# Side-chain replacements in a minibinder for a GNAT family N-acetyltransferase

A tryptophan, its broad indole ring offered from the side of a helix, is the most distinctive residue of this site on a GNAT family N-acetyltransferase. Around it lie a tyrosine, a patch of aliphatic side chains and several charged or polar residues.

The target sequence is: MNIQLKVVTRENWEDALKLQVKDNQTKFVPSVAVSLAKVYIKPDGDAVEYQPFAIYNGDLMVGFVMHAVVKETTDMYWINGFIIDQKQQGNGYGKAALQESIYLIKNTFKACKEIRLTVHKDNISAKKLYESYGFQPLGHDYDGEEVYRLFV

The starting design, an 89-residue minibinder, is: MIKIKIDEEVKERGKDIVEEIRKKLKNKKEKEDQVIIEALKYVDKLRKEYLEKLKEEGGDEEDEEELEEALRDFFKEYLSIMKDKLDNN

Co-folded model of the target and the binder:
């Protein structure tokens, strides 16, 4: 297993668009198309930088994750749109990719003291994954999803 | 200075694409995602074309930033037109 995050580029973005979660998971996460549209629309304002990544195992694209950040803050570092392709689930790639996301944010942004994400209340498997890494609920919601944080 | 206009030909192209999507897909979420995908592909095509023009004309970093803003405005409007067509049929 050799999980790497690579920036979504003109060369790989159409492959990223083909990534799909299982049918029963579509209500929990946005599609890659929706996530990439946020790079153009900037729904949270111009201060938020959206950084889309394709998740690779060696040369195989297995997933997608986006970081939404406000530089020089201590707590505006978000993991968004995190998916593993339905054909690639159950192989530990989600766990490894989450670890790589946390590492990348921590090493890129020295001011970062915590990383946040939201999760649908019914997405039990994602909650278990995040909790296994030390993410804990903040006790409030954002846009109908539960907010979790990890101190780094 | 850089403006990417949506004329009637571009509007009709977007609407025709939506009709192709409606013929191929039945699931509402799949249709909505495919509409977003087609809009992103068209914006990527325009970016390449305009960036080449900009470099041939001696454009600088400020001109490239203006191009990105124009592409963002185009994407919003084009996507809106396509979604309206998808919803109104």
């Amino acid at each position: 297993m050799n999980i790497q995050l690579k920036v979504v580029t003109r060369e790989n973005w159409e492959d990223a668009l083909k990534l799909q979660v299982k049918d029963n998971q579509t209500k929990f996460v946005p599609s890659v198309a929706v996530s990439l549209a946020k790079v153009y629309i900037k729904p949270d304002g111009d201060a938020v930088e959206y950084q889309p990544f394709a998740i690779y195992n060696g040369d195989l694209m297995v997933g997608f994750v986006m970081h939404a950040v406000v530089k020089e803050t201590t707590d505006m570092y978000w993991i968004n749109g995190f998916i593993i392709d339905q054909k690639q689930q159950g192989n530990g790639y989600g766990k490894a990719a989450l670890q790589e996301s946390i590492y990348l944010i921590k090493n890129t942004f020295k001011a970062c003291k915590e990383i946040r994400l939201t999760v649908h209340k019914d997405n039990i498997s994602a909650k278990k994954l995040y909790e296994s890494y030390g993410f804990q609920p903040l006790g409030h919601d954002y846009d109908g999803e539960e907010v979790y944080r990890l101190f780094v | 200075m850089i403006k990417i206009k949506i004329d009637e030909e571009v509007k009709e192209r977007g609407k025709d694409i939506v009709e192709e999507i409606r013929k191929k897909l039945k699931n509402k979420k799949e249709k909505e995602d495919q509409v977003i995908i087609e809009a992103l592909k068209y914006v990527d095509k325009l970016r390449k074309e305009y960036l080449e023009k900009l470099k041939e004309e001696g454009g600088d970093e400020e001109d490239e930033e203006e191009l990105e803003e124009a592409l963002r405005d185009f994407f919003k409007e084009y996507l809106s037109i396509m979604k309206d067509k998808l919803d109104n049929n």

All structures and outcomes here are computed rather than measured, so read every effect on binding as a prediction.

The binder meets the target with its second and third helices. Helix 2 runs past target Thr26, Ser31, Ala33, Leu17, Trp13 and Tyr40, while helix 3 covers target Ala37, Tyr40 and Ile41. Each trial makes one replacement in the parent, meaning the best design so far, and is ranked against it.

Trial 1. Histidine goes in place of Lys29, a residue of binder helix 2 that rests against target Thr26. The variant ranks about the same, and the starting design remains the parent. The modelled pose is too uncertain to say what the histidine touches. The tie suggests that lysine's long, charged side chain has no special advantage here.

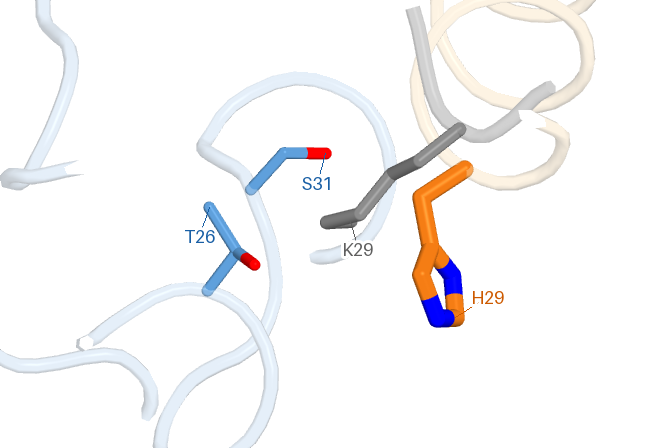
Histidine (orange) in place of binder Lys29 (gray), with target Thr26 and Ser31 in blue. Here and below, any dashes link polar atoms that lie close in one sampled model; a bond that most other predictions lack is treated as absent in the text.

Trial 2. One turn along helix 2, the binder takes lysine in place of Asp33, which forms a hydrogen bond with target Ser31. This design ranks worse and is set aside. It has no reliable pose, so the reason must be inferred. A short carboxylate is a good acceptor for a serine hydroxyl, whereas lysine is longer, oppositely charged and unable to accept that bond with its side chain.

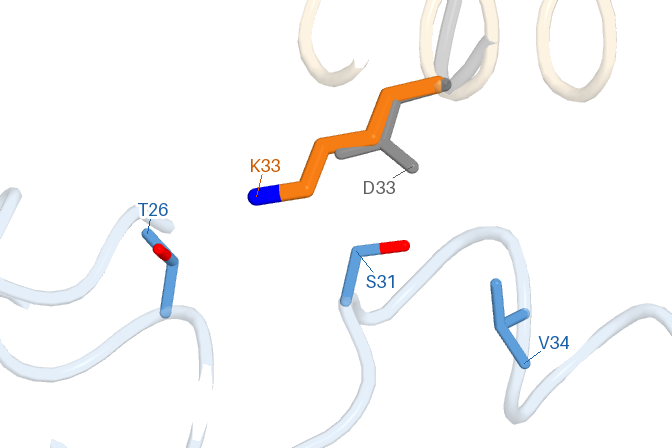
Lysine in place of binder Asp33, overlaid on the parent's pose, with target Thr26, Ser31 and Val34.

Trial 3. The replacement is tyrosine in place of Asp44, which lies on binder helix 2 against target Trp13. It ranks worse, so the aspartate stays. Where the new ring would settle is unclear. Pairing an aromatic residue with a tryptophan can look attractive, but the ring needs room and a suitable angle, and this position may prefer something small and acidic.

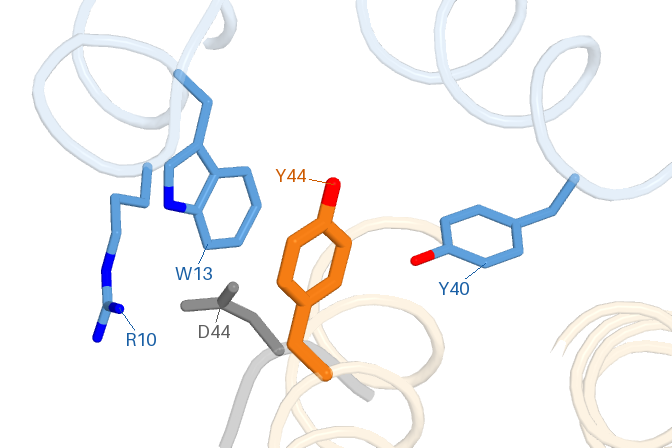
Tyrosine in place of binder Asp44, with target Arg10, Trp13 and Tyr40.

Trial 4. Target Trp13 also touches a lysine on binder helix 2, and this trial puts valine in place of that Lys41. The result ranks worse than the parent and is dropped. No dependable pose emerges. Lysine can lay its methylene chain along an indole ring, and valine is probably too short to do the same. Valine's branching near the backbone also suits a helix less well.

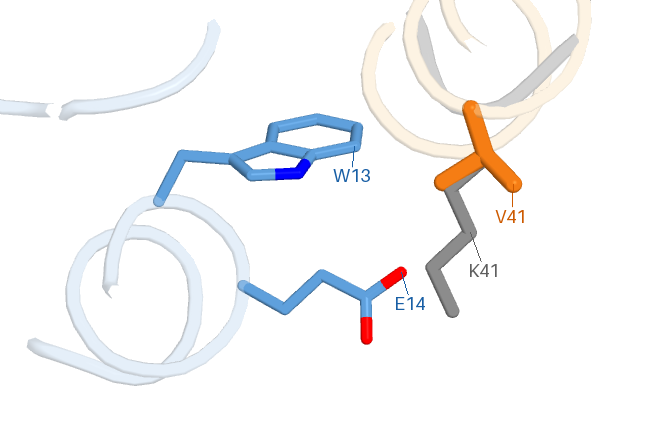
Valine in place of binder Lys41, overlaid on the parent's pose, with target Trp13 and Glu14.

Trial 5. Farther along binder helix 2 comes tyrosine in place of Lys48, which has no lasting contact with the target. The variant ranks far better and becomes the parent. Tyr48 lies against target Arg10, and binder Arg47 no longer has its positive charge close to that same arginine. An aromatic face is a good partner for arginine's flat guanidinium group, and removing a lysine makes this part of the binder less positive. Both effects plausibly contribute, though this trial cannot separate them.

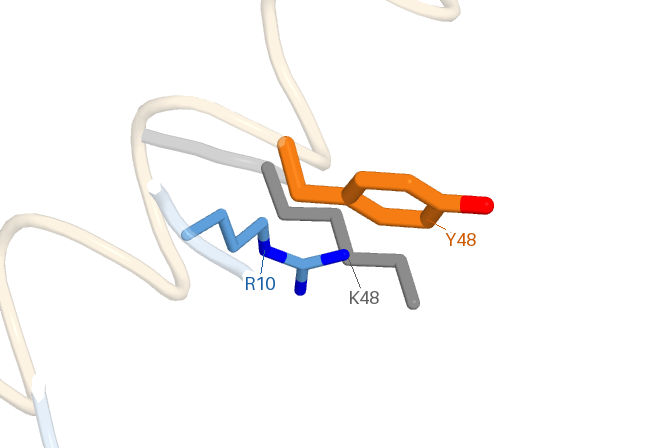
Tyrosine in place of binder Lys48, with target Arg10.

Trial 6. With Tyr48 carried forward, leucine goes in place of Ile4, a binder loop residue that makes no consistent target contact. The ranking is essentially unchanged, and the parent keeps its isoleucine. Leucine does not engage the target either. Elsewhere, binder Arg72 gains a hydrogen bond to the backbone of target Tyr40, a reminder that an extra bond in a model need not bring a better ranking.

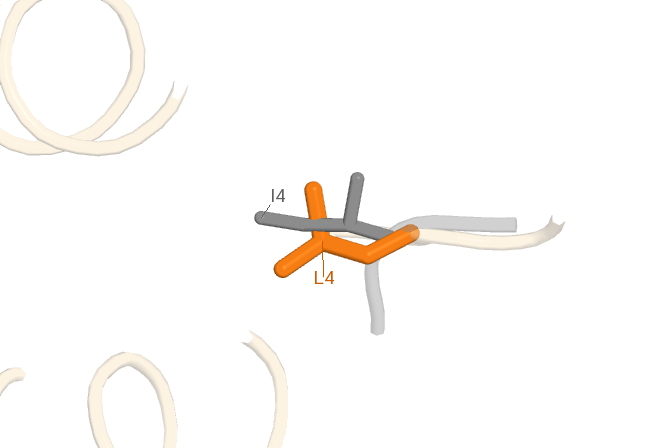
Leucine in place of binder Ile4, with no target residue near enough to show.

Trial 7. This trial puts tyrosine in place of Asp33, the binder's hydrogen-bond partner for target Ser31. The design ranks far worse and is discarded. Its contacts cannot be assigned with confidence. Lysine and tyrosine differ greatly in chemistry, yet both are larger than aspartate and both lack its carboxylate. The simplest inference is that the space beside target Ser31 suits a compact hydrogen-bond acceptor.

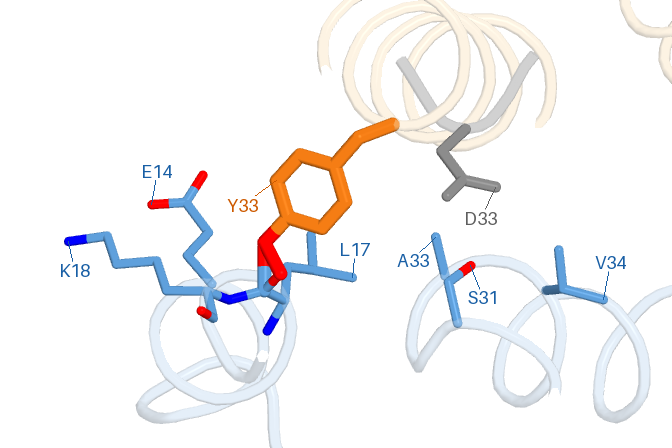
Tyrosine in place of binder Asp33, with target Glu14, Leu17, Lys18, Ser31, Ala33 and Val34.

Trial 8. Next is glutamine in place of binder Asp44. In the present parent, this aspartate touches target Trp13 and also lies against target Arg10, with which it forms a salt bridge. Glutamine ranks far worse, leaving the parent as it is. The variant's pose is unresolved, but a neutral amide cannot make the salt bridge, which is a likely cost. Tyrosine ranks worse here even in a background without that bridge, so aspartate's small size or its charge more generally may matter too.

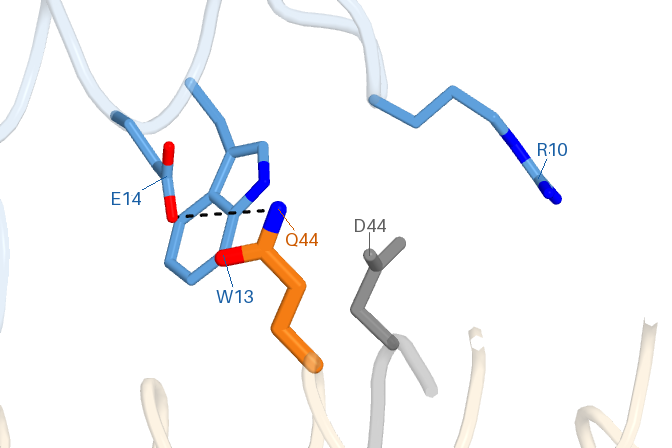
Glutamine in place of binder Asp44, with target Arg10, Trp13 and Glu14.

Trial 9. On binder helix 3, glutamine goes in place of Leu79, which only grazes target Ile41. The variant ranks far worse, and leucine is retained. There is no trustworthy pose, and so faint a contact hardly explains so large a drop. The leucine may help hold the binder's helices together or shelter the edge of the hydrophobic interface, and a polar amide would do either job poorly.

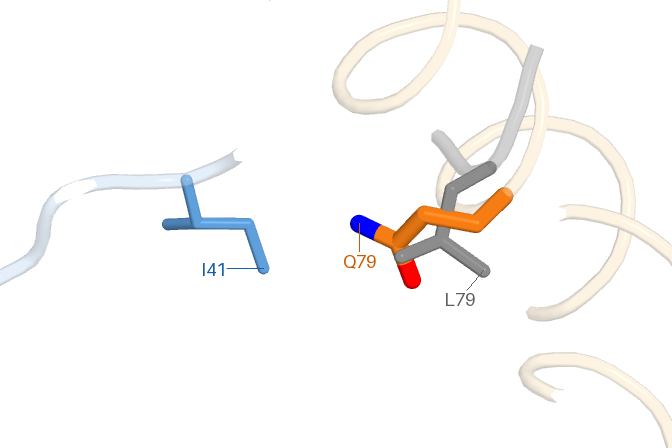
Glutamine in place of binder Leu79, with target Ile41.

Trial 10. The binder receives methionine in place of Tyr42, a helix 2 residue with no persistent target contact. This design ranks better, and Met42 joins Tyr48 in the parent. Methionine makes no regular contact with the target either, so the interface contacts do not explain the gain. One possibility is that a flexible hydrophobic side chain fits better within the binder and steadies the helix that carries much of the interface.

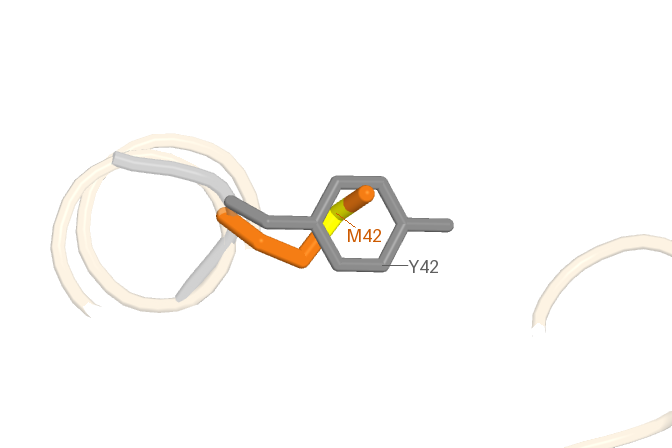
Methionine in place of binder Tyr42, with no target residue close enough to draw.

Trial 11. Here the replacement is tryptophan in place of Arg72 on binder helix 3. The arginine leans on target Tyr40 and Lys42, with its positive charge near that of the lysine. Tryptophan ranks far worse and is not kept. The model offers no firm placement for this variant. Any relief of charge repulsion seems to be outweighed, perhaps because a wide, rigid ring cannot follow the surface as a slender, flexible arginine can.

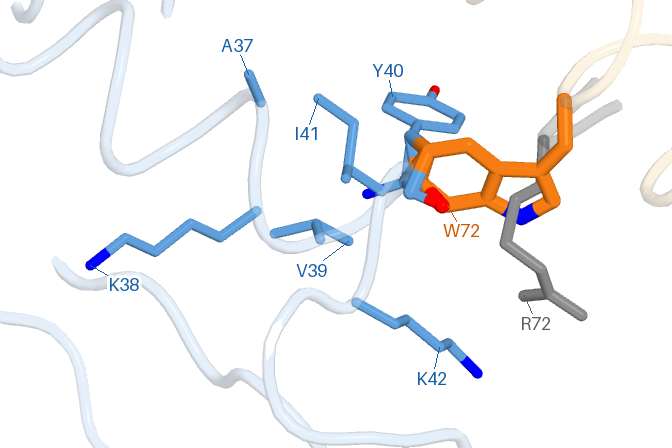
Tryptophan in place of binder Arg72, with the target stretch from Ala37 to Lys42, including Tyr40.

Trial 12. Back on binder helix 2, arginine goes in place of Lys41, which rests on target Trp13. The variant ranks better and takes over as parent. Arg41 preserves the tryptophan contact and adds a salt bridge to target Glu14. Its extra reach probably lets it serve both partners at once. This reading also fits the poorer result with valine, which has neither the length nor the charge.

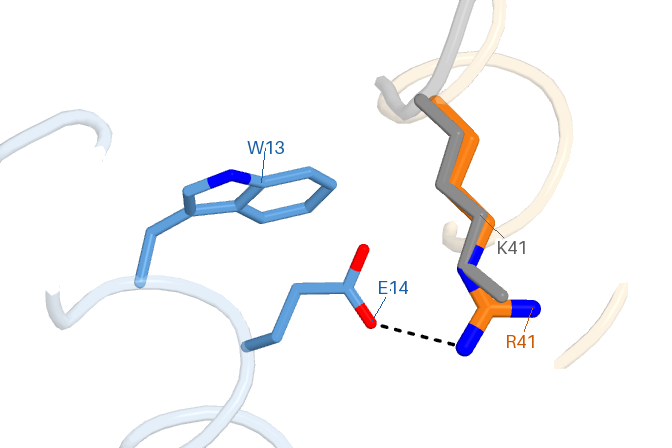
Arginine in place of binder Lys41, with target Trp13 and Glu14.

Trial 13. The parent, now carrying Arg41, Met42 and Tyr48, takes isoleucine in place of Leu40. This helix 2 leucine sits among target Trp13, Leu36 and Tyr40. The isomer ranks far worse, so leucine stays. Ile40 still touches target Trp13 but loses Leu36 and Tyr40, and the hydrogen bond from binder Arg47 to target Tyr40 disappears as well. Moving the branch point toward the backbone apparently spoils the fit, even though the two side chains are alike in size and both hydrophobic.

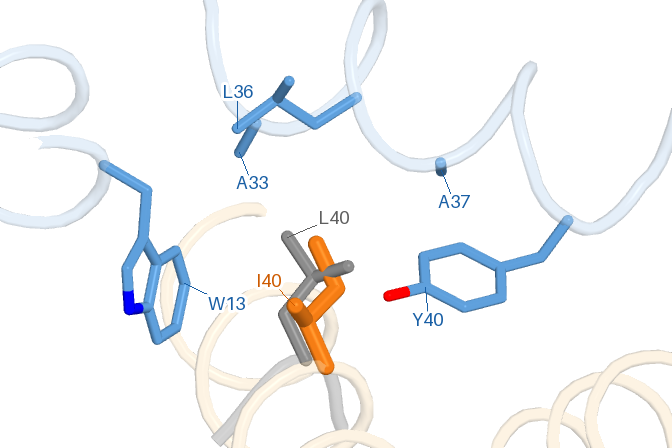
Isoleucine in place of binder Leu40, with target Trp13, Ala33, Leu36, Ala37 and Tyr40.

Trial 14. On binder helix 1, aspartate goes in place of Glu8, which has no sustained contact with the target. The two designs rank about level, and the parent is unchanged. Aspartate likewise finds no target partner. Shortening a side chain away from the interface while keeping its charge presumably alters little.

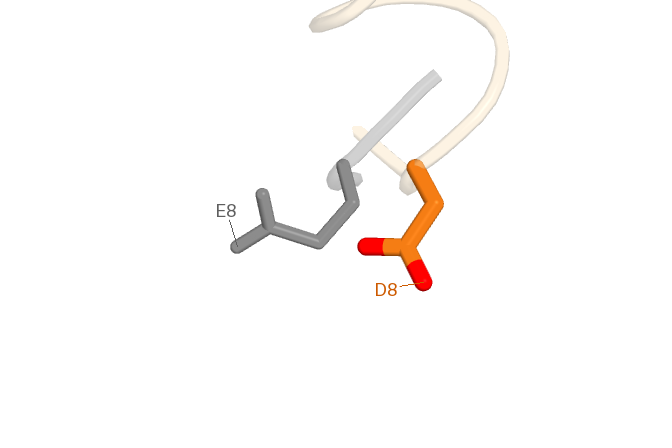
Aspartate in place of binder Glu8, with no target residue in drawing range.

Trial 15. Arginine goes in place of Lys28, a residue of binder helix 2 that does not consistently touch the target. It ranks much the same as the parent and is not adopted. The arginine picks up no stable target contact. The same exchange helps at binder position 41, which suggests that its value depends on having a partner within reach.

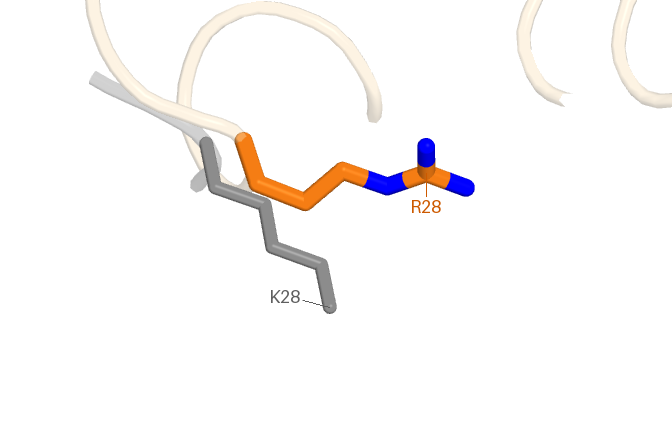
Arginine in place of binder Lys28, with no target residue near enough to include.

The best design overall is the one from trial 12. It carries arginine in place of Lys41, methionine in place of Tyr42 and tyrosine in place of Lys48. It ranks far better than the starting design, and its interface is predicted with confidence.

Its sequence is: MIKIKIDEEVKERGKDIVEEIRKKLKNKKEKEDQVIIEALRMVDKLRYEYLEKLKEEGGDEEDEEELEEALRDFFKEYLSIMKDKLDNN

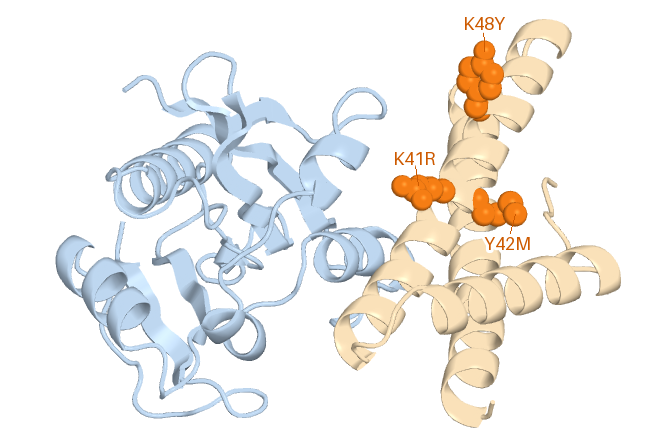
The whole final complex, with the target in pale blue, the binder in pale orange and the changed binder side chains Arg41, Met42 and Tyr48 as orange spheres.

The predictions favor a binder with a closely fitted hydrophobic centre. Binder position 40 calls for the shape of leucine, which reaches target Trp13, Leu36 and Tyr40 together. Around it, binder Ile36 and Ile37 cover target Ala33, Val34 and Leu17, while binder Val43, Phe75 and Lys76 cover target Ala37, Tyr40 and Ile41, and binder Arg47 hydrogen-bonds to target Tyr40. These surrounding residues are never varied, so their modelled contacts are the only evidence for them.

At the edges, the predictions favor side chains matched to particular partners. Short aspartates suit binder position 33, beside target Ser31, and position 44, beside target Arg10 and Trp13. A long, positive arginine at position 41 spans target Trp13 and Glu14, a tyrosine at position 48 lies against target Arg10, and a flexible arginine at position 72 follows target Tyr40 and Lys42. Binder Met42 and Leu79 are also preferred, despite having little or no target contact.

The replacements to avoid, on these predictions, are those that trade either aspartate for a larger, non-acidic residue, put a side chain branched near the backbone at position 40 or 41, bring a bulky ring to position 72, or make position 79 polar.